The target was a DUF503 domain-containing protein from Actinomycetota.

Target sequence: MHAAAVEIEIRIPDAQSLKDRRQVVRSLLDGARHRFGVSAAEVGGQDTWQSATLGFAVVASEARLVDEQLDAIDRFLWSRPEIEVLDGETHWLA

Starting antibody Fv, with VH and VL each numbered sequentially: VH: QVQLVQSGAEVKKPGASVKVSCKASGYTSSSNVIHWVRQAPGQGLEWMGRIYLYPGNKKYAPRLQDRVTMTRDTSTSTVYMELSSLRSEDTAVYYCARYSYFSKNGTDVWGQGTTVTVSS VL: DVVMTQSPLSLPVTLGQPASISCKSSQSLVGSNGKSGLNWFQQRPGQSPRRLIYKGSNRSSGVPDRFSGSGSGTDFTLKISRVEAEDVGVYYCMQKGHLPLTFGQGTRLEIK

Modelled complex:
């Protein structure tokens, strides 16, 4: 069993309210769950409407498959024009 | 093991363009964001922009966005930085760097640098 | 753009003694995860830069434990507990909290 979690920091430059931010974040998390079948959630404690930290967890039978899913999630986020990806951090669990 | 190998030194005249390549060898699928950073002689570091090798999204530093173009060739795992309308102040060492969220231990990988000299 | 200000710009140090480099940002670097997007880089003479510290205080792999980073928000410090000859070079802070990414001016560390 191989498993990893990643935190990805984003900005949402056009968000004008917490409602706008919530809608963008929900769309990203739902999109990742739908496309990749991964666990996804907003993480982090600072609540501003132009930034968010997204968490994803991936499990697979091989480390290579975990890497492939993490790359797919990253490419998905980078493809979204409504956000800017700033940084991330991966924690391998197994 | 990941390495970034850059194209060789260039000498250009003012007004010309230069295109520097950065090829990833030993590359894995865990991250493919390439940053470009330059350093004029005796000076500090300046971020020029970044390009995601796949799917190709890019972001340029505002000071340079009118003159810089970043492209990639996914079949060769190579990214390119082109700087147009060269001036003497563009004389610098140009670095590519892979900045990975997914690499074990958060390790940077930097190219060896490409010296570009702009002289009349 | 976020302005990063380092001090001192020149730092002569006796071998085996501690060294400290300050970096201040014109805007807070605290992200929504509560961590500060501040990296430290070392550039030895004639070499490419390498990252020493990320997110304010985390050492990159292979970086000796005599290097430590501290600070949060706008004020950051890189410390070397005992300077060695191989530590000669220029040290840069860089912020990742805002685009465009920006570097400090650099601090040249020399053995006196």
């Amino acid at each position: 069993m191989h498993a990893a979690a990643v935190e990805i920091e984003i900005r949402i430059p056009d968000a004008q309210s917490l409602k706008d931010r919530r809608q963008v974040v929900r769309s990203l998390l739902d999109g990742a769950r739908h496309r990749f079948g991964v666990s996804a959630a907003e993480v982090g404690g600072q609540d501003t409407w132009q930034s968010a930290t997204l968490g994803f967890a991936v499990v697979a039978s091989e480390a290579r498959l975990v890497d492939e899913q993490l790359d797919a999630i990253d490419r998905f986020l980078w493809s979204r024009p409504e956000i800017e990806v700033l940084d991330g951090e991966t924690h391998w669990l197994a | 093991q990941v390495q970034l190998v850059q194209s060789g030194a260039e000498v250009k005249k003012p007004g010309a363009s230069v295109k520097v390549s950065c090829k990833a060898s030993g590359y894995t699928s865990s991250s493919n964001v390439i940053h470009w950073v330059r350093q004029a002689p005796g000076q500090g570091l300046e971020w020029m922009g970044r390009i995601y090798l796949y799917p190709g999204n890019k972001k340029y530093a505002p000071r340079l966005q009118d003159r810089v173009t970043m492209t990639r060739d996914t079949s060769t795992s190579t990214v390119y930085m082109e700087l147009s309308s060269l001036r003497s102040e563009d004389t610098a060492v140009y670095y590519c760097a892979r900045y990975s969220y997914f690499s074990k231990n958060g390790t940077d990988v930097w190219g060896q640098g490409t010296t570009v000299t702009v002289s009349s | 753009d976020v302005v990063m200000t380092q001090s001192p710009l020149s730092l002569p140090v006796t071998l085996g003694q501690p060294a400290s480099i300050s970096c201040k940002s014109s805007q807070s670097l605290v992200g929504s995860n509560g961590k500060s997007g501040l990296n430290w880089f070392q550039q030895r003479p004639g070499q490419s830069p390498r990252r020493l510290i990320y997110k304010g205080s985390n050492r990159s792999s292979g970086v000796p434990d005599r290097f430590s980073g501290s600070g949060s928000g706008t004020d950051f410090t890189l410390k070397i507990s005992r300077v060695e000859a191989e530590d000669v070079g220029v040290y840069y802070c860089m912020q990742k909290g805002h685009l465009p990414l920006t570097f400090g001016q650099g601090t040249r560390l020399e053995i006196k």

All structures and effects on binding were computed, not measured.

## Mutant 1

VH received Y to I at position 101 and F to M at position 102. Relative to the parent, here the starting design, the mutant was predicted to bind worse.

In CDR-H3, Y101 had lain against target D87 and G88 and paired its backbone with that of T90. Isoleucine kept a hydrogen bond to T90 but lost the pairing. VH F102 had covered target V6, L70 and D74, whereas methionine reached only L70. Either loss could have been responsible, and neither edit was kept.

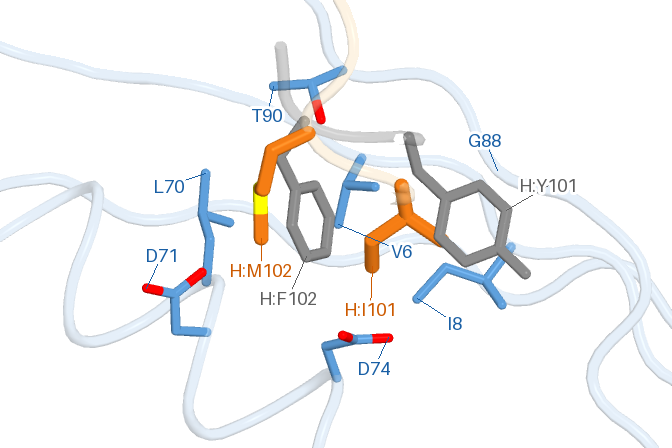
VH Y101I and F102M, with old side chains in gray, new ones in orange, and target residues including V6, L70, D74 and T90 in blue. The close-ups each come from a single predicted structure, whose polar contacts are dashed; the text goes by what most predictions agree on, which may be fewer bonds.

## Mutant 2

S to Q at VH position 31 was predicted to leave binding about the same as the parent's. This CDR-H1 serine had hydrogen-bonded to target D71 through its backbone, while glutamine only grazed D71 and D74. That bond appeared dispensable, but the edit offered no gain and was dropped.

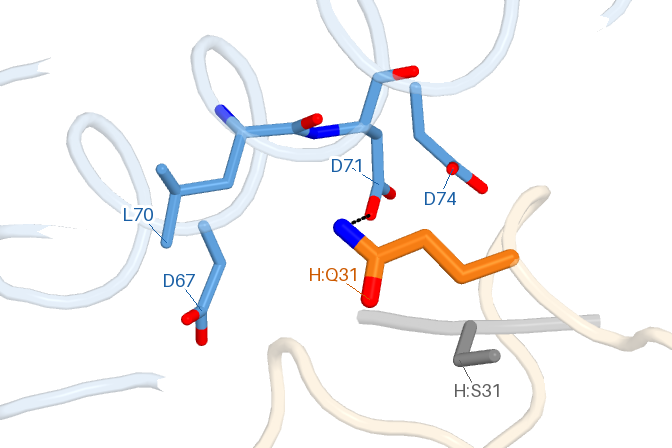
VH S31Q beside target D71 and D74.

## Mutant 3

With V to K at VH position 33 and F to Y at VH position 102, predicted binding weakened sharply. V33 had rested on target W78, and F102 on target V6, L70 and D74. The mutant could not be placed reliably on the target, so no new contacts explained the drop. Adding a charge and a hydroxyl at largely nonpolar contacts may have been costly. The parent stayed.

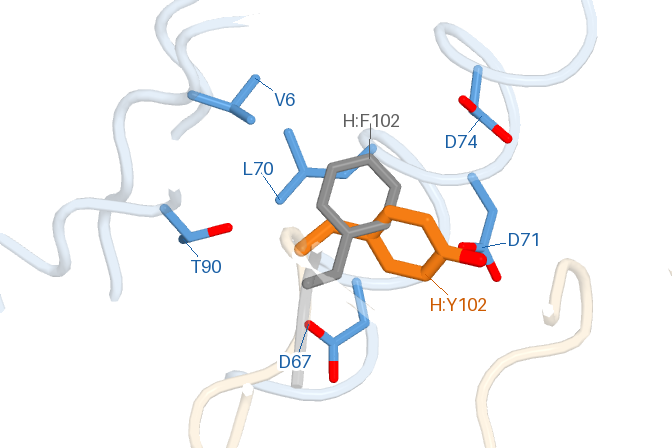
VH F102Y near target V6, L70 and D74.

## Mutant 4

With K to S at VH position 59 and Y to F at VH position 101, modelled binding was reduced. Serine gave up the CDR-H2 salt bridge to target E84. Phenylalanine still lay against target D87 and G88 and added D74 and V85, but lost the backbone pairing with T90. The extra packing apparently did not repay the polar losses, and both edits were discarded.

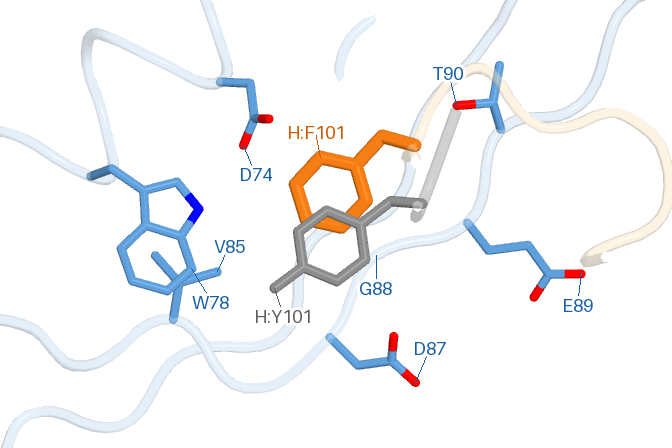
VH Y101F among target D74, V85, D87, G88 and T90.

## Mutant 5

After V to Y at VH position 33 and N to T at VL position 33, computed affinity stood below the parent's. Tyrosine met target W78 as valine had. In CDR-L1, threonine touched target V43 and T53 but lacked asparagine's hydrogen bonds to E9 and T53. Those bonds were the more visible loss, although neither edit was tested alone. Neither was retained.

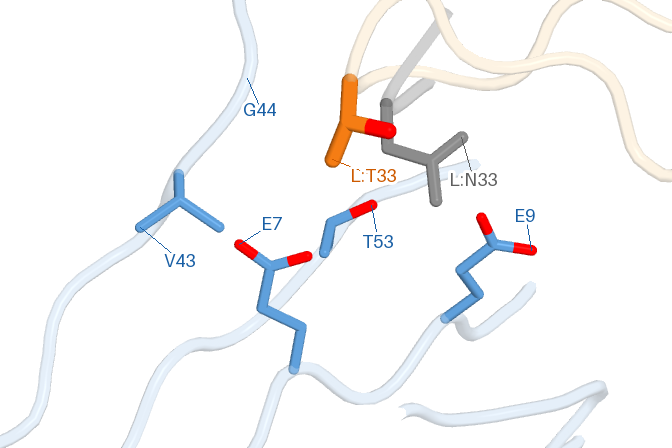
VL N33T near target E9, V43 and T53.

## Mutant 6

A mutant with S to I at VH position 30 and L to R at VL position 99 was predicted to bind worse than the parent. VH I30 lost the backbone hydrogen bond to target D71. VL R99 traded a hydrophobic contact with target L86 for a salt bridge to E84. VH V33 also came away from target W78, and VH R50 lost its bond to the target V85 backbone. The new charge pair seemed insufficient compensation, and the parent stayed.

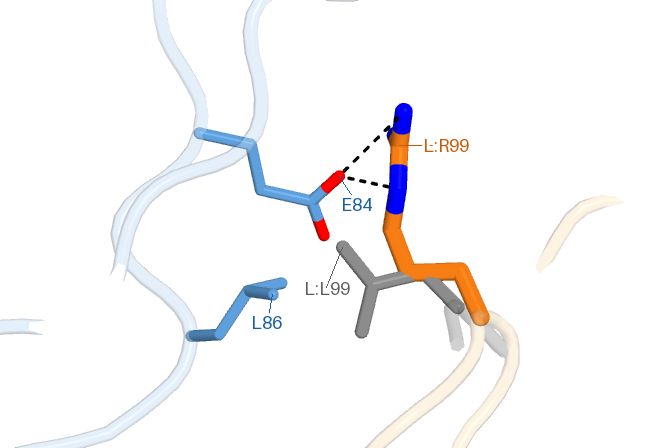
VL L99R beside target E84 and L86.

## Mutant 7

S to G at VH position 30 was predicted to leave affinity essentially unchanged. The hydrogen bond to target D71 came from the backbone, and glycine preserved it, which probably explained the tolerance. The parent kept its serine.

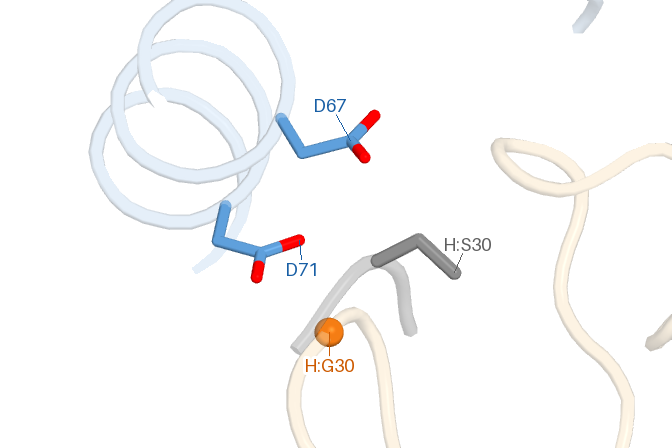
VH S30G beside target D67 and D71.

## Mutant 8

With Y to T at VL position 54 and L to F at VL position 99, modelled binding weakened. The framework tyrosine had only brushed target E89, and threonine made no lasting contact, yet neighbouring VL K55 lost its salt bridges to target E9 and E89. The tyrosine may have helped position that lysine. VL F99 also gave up leucine's contact with target L86 and scarcely reached E84. Both edits were dropped.

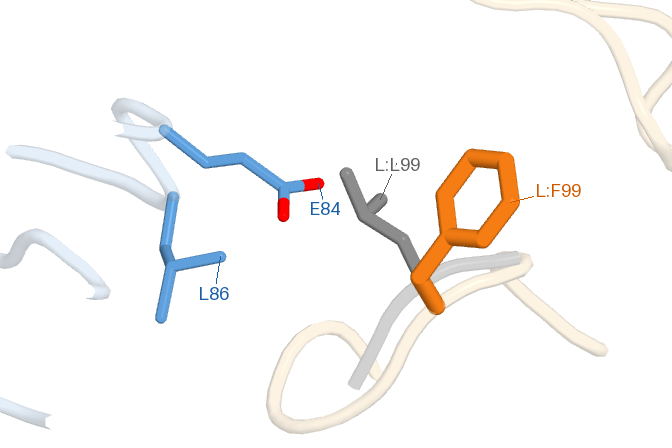
VL L99F beside target E84 and L86.

## Mutant 9

With F to R at VH position 102, predicted binding was enhanced. Phenylalanine had touched target V6, L70 and D74 without offering a charge to the acidic helix there. Arginine kept the L70 contact, formed salt bridges with D67, D71 and D74, and hydrogen-bonded to the D67 backbone. Its aliphatic stem and broad, positive tip appeared to suit a hydrophobic patch edged with carboxylates.

Nearby, VH Y52 let go of target D74, while VH Y101 gained contact with target D74 and a hydrogen bond to W78. This mutant became the parent.

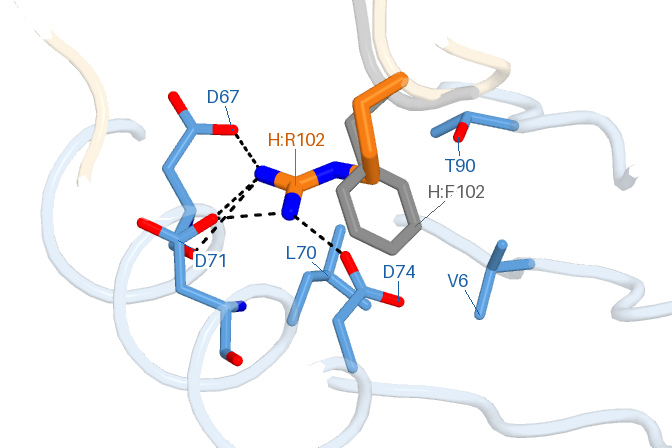
VH F102R among target D67, L70, D71 and D74.

## Mutant 10

After R to K at VH position 102 and K to E at VL position 55, predicted affinity stood far below the new parent's. VH R102 had engaged the target's helical aspartates, and VL K55 had bridged to target E9 and bonded to the G88 backbone. No dependable binding geometry emerged for the mutant. Repulsion between the new glutamate and target E9 was plausible, but remained an inference. Neither edit was kept.

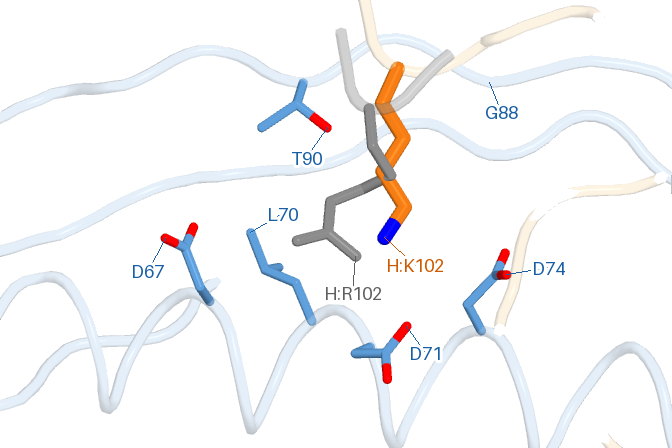
VH R102K near target D67, D71 and D74.

## Mutant 11

With Y to I at VH position 101 and K to S at VL position 96, the Fv was predicted to bind worse than the parent. The tyrosine had spanned target V6, I8, D74, D87 and G88, with hydrogen bonds to D74, W78 and T90. Isoleucine made only glancing contacts. In CDR-L3, serine lost the salt bridge to target D87. Both replacements seemed too short for their sites, and the parent stayed.

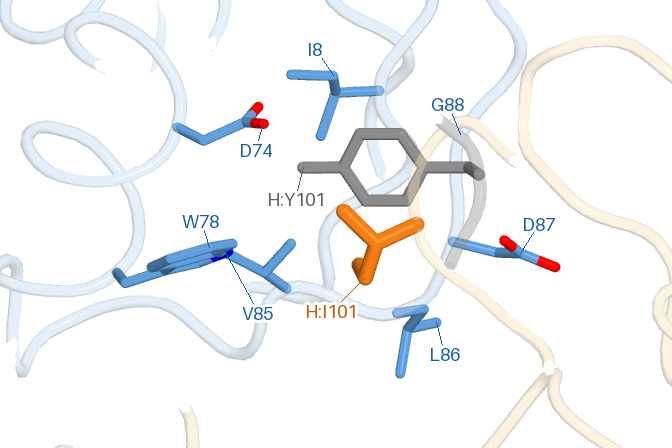
VH Y101I among target I8, D74, W78 and D87.

## Mutant 12

Y to N at VH position 52 was predicted to give about as good a binder as the parent. Asparagine still leaned on target W78, and VH R50 regained contact with that ring, although hydrogen bonds elsewhere were lost, including that from VH Y101 to target W78. An aromatic side chain seemed unnecessary here. The edit was not carried forward.

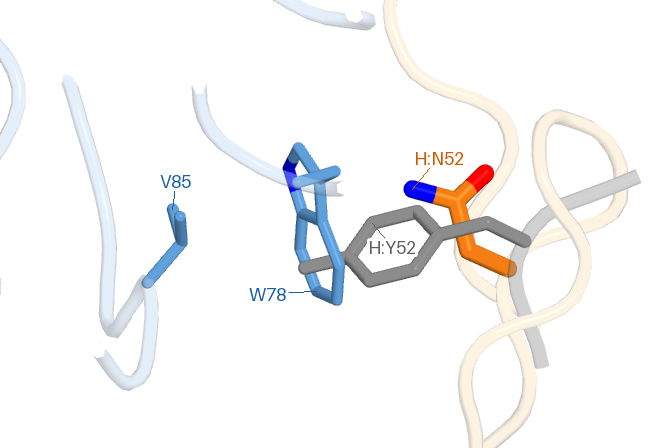
VH Y52N near target W78 and V85.

## Mutant 13

With N to E at VH position 32 and Y to I at VH position 101, computed binding weakened. N32 had only skimmed target W78, and glutamate found no stable partner. Isoleucine retained just target D87 from the tyrosine's broad footprint. That looked the likelier cause, though extra negative charge near an acidic target could also have hurt. Both edits were discarded.

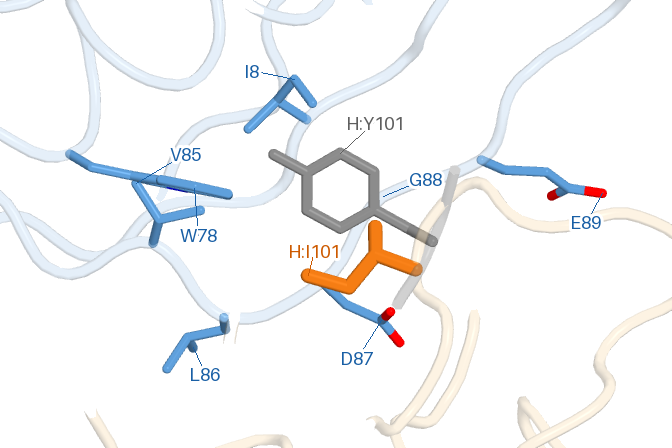
VH Y101I near target I8, W78, D87 and G88.

## Mutant 14

With Y to V at VH position 101 and K to G at VL position 96, modelled binding was reduced. Valine touched only target D87, and glycine removed the salt bridge to that same residue. VH R102 picked up contacts with target V6 and T90 but lost its bridge to D67. The rearrangement apparently could not replace the larger side chains, and the parent stayed.

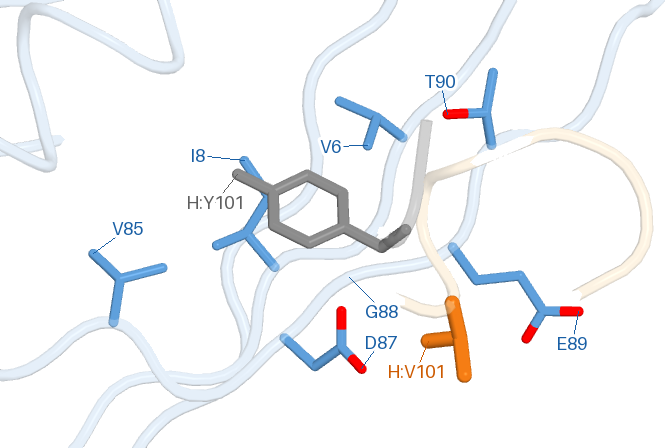
VH Y101V among target V6, I8, D87 and T90.

## Mutant 15

After R to K at VH position 102 alone, expected affinity stood below the parent's. Lysine bridged only to target D71, losing D67, D74 and the contact with L70. Since the charge was unchanged, arginine's reach and wider hydrogen-bonding group probably mattered. The drop was smaller than in mutant 10, suggesting that the VL charge reversal had done additional harm there. Arginine was retained.

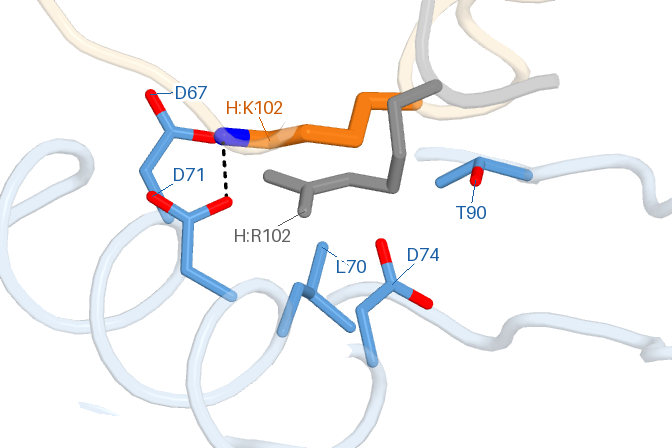
VH R102K among target D67, L70, D71 and D74.

## Mutant 16

VH received Y to D at position 54 and P to L at position 55. Relative to the parent, the mutant was predicted to bind better.

In CDR-H2, Y54 had simply rested against target R75, whereas aspartate formed a salt bridge with it. VH P55 had touched target W78 and S79, and leucine extended that coverage to R75. VH Y101 also recovered its backbone pairing with target T90, while losing its bond to W78. Charge matching and fuller packing on the helix could both have helped, but their shares were not separated. This mutant became the parent.

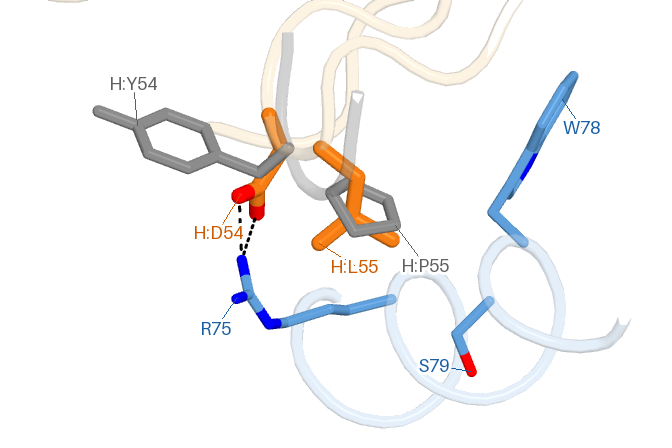
VH Y54D and P55L beside target R75, W78 and S79.

## Mutant 17

G to L at VL position 31 and N to S at VL position 33 were predicted to leave binding level with the parent's. Leucine added contact with target E9, where glycine had had no steady partner. Serine preserved asparagine's hydrogen bond to target E9 and its contact with T53, adding a backbone bond to the latter. Keeping the E9 bond may have explained the tolerance, but the added contacts brought no evident gain. Neither edit was adopted.

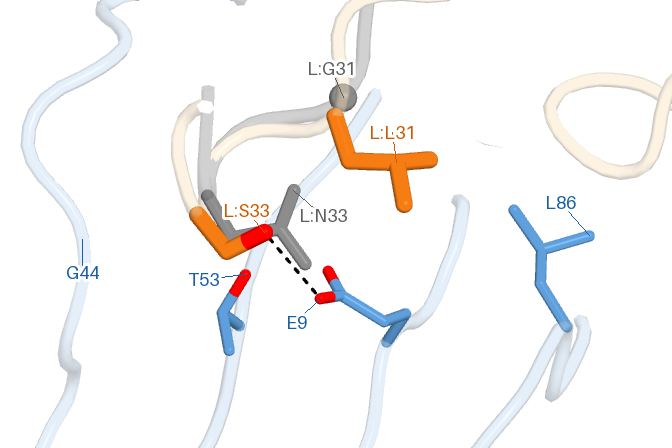
VL G31L and N33S near target E9 and T53.

## The final design

Mutant 16 was the best design, with predicted binding far better than at the start. Its edits were all in VH: Y to D at position 54, P to L at position 55 and F to R at position 102. Its interface was modelled with confidence.

Final sequence: VH: QVQLVQSGAEVKKPGASVKVSCKASGYTSSSNVIHWVRQAPGQGLEWMGRIYLDLGNKKYAPRLQDRVTMTRDTSTSTVYMELSSLRSEDTAVYYCARYSYRSKNGTDVWGQGTTVTVSS VL: DVVMTQSPLSLPVTLGQPASISCKSSQSLVGSNGKSGLNWFQQRPGQSPRRLIYKGSNRSSGVPDRFSGSGSGTDFTLKISRVEAEDVGVYYCMQKGHLPLTFGQGTRLEIK

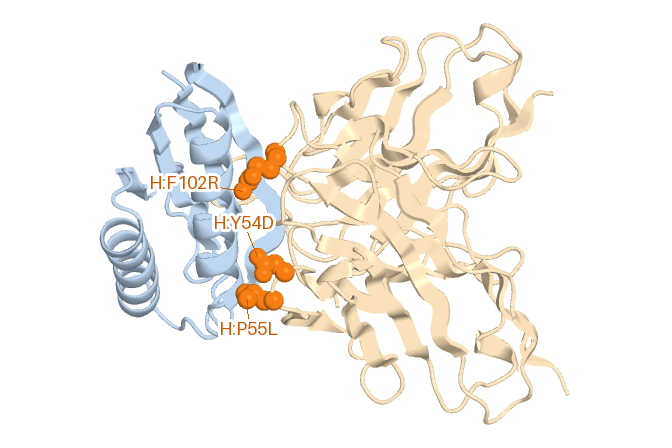
The final complex, with the target in pale blue, the binder in pale orange and the side chains changed from the start as orange spheres.

## What the predictions favored

Along the target helix, the predictions favored arginine at VH 102, lying on target L70 and pairing with D71 and D74. It outperformed both phenylalanine and lysine in single edits. Farther along, they favored aspartate at VH 54 together with leucine at VH 55, matching the charge of target R75 and covering W78 and S79.

Across the target strands, the favored designs kept tyrosine at VH 101, reaching from target V6 and I8 to D87 and G88, and leucine at VL 99 against target L86. Lysines met the acidic residues: VH K59 at target E84, VL K96 at target D87, and VL K55 at target E9 and E89. A small polar residue at VL 33, asparagine or serine, bonded to target E9. These preferences were less certain, because the positions were changed only in paired edits.

VH 30, 31 and 52 tolerated the single edits tried. The predictions argued against shrinking VH 101 or removing the lysine salt bridges, and most strongly against the pairs that included a lysine at VH 33, beside target W78, or a glutamate at VL 55, facing target E9.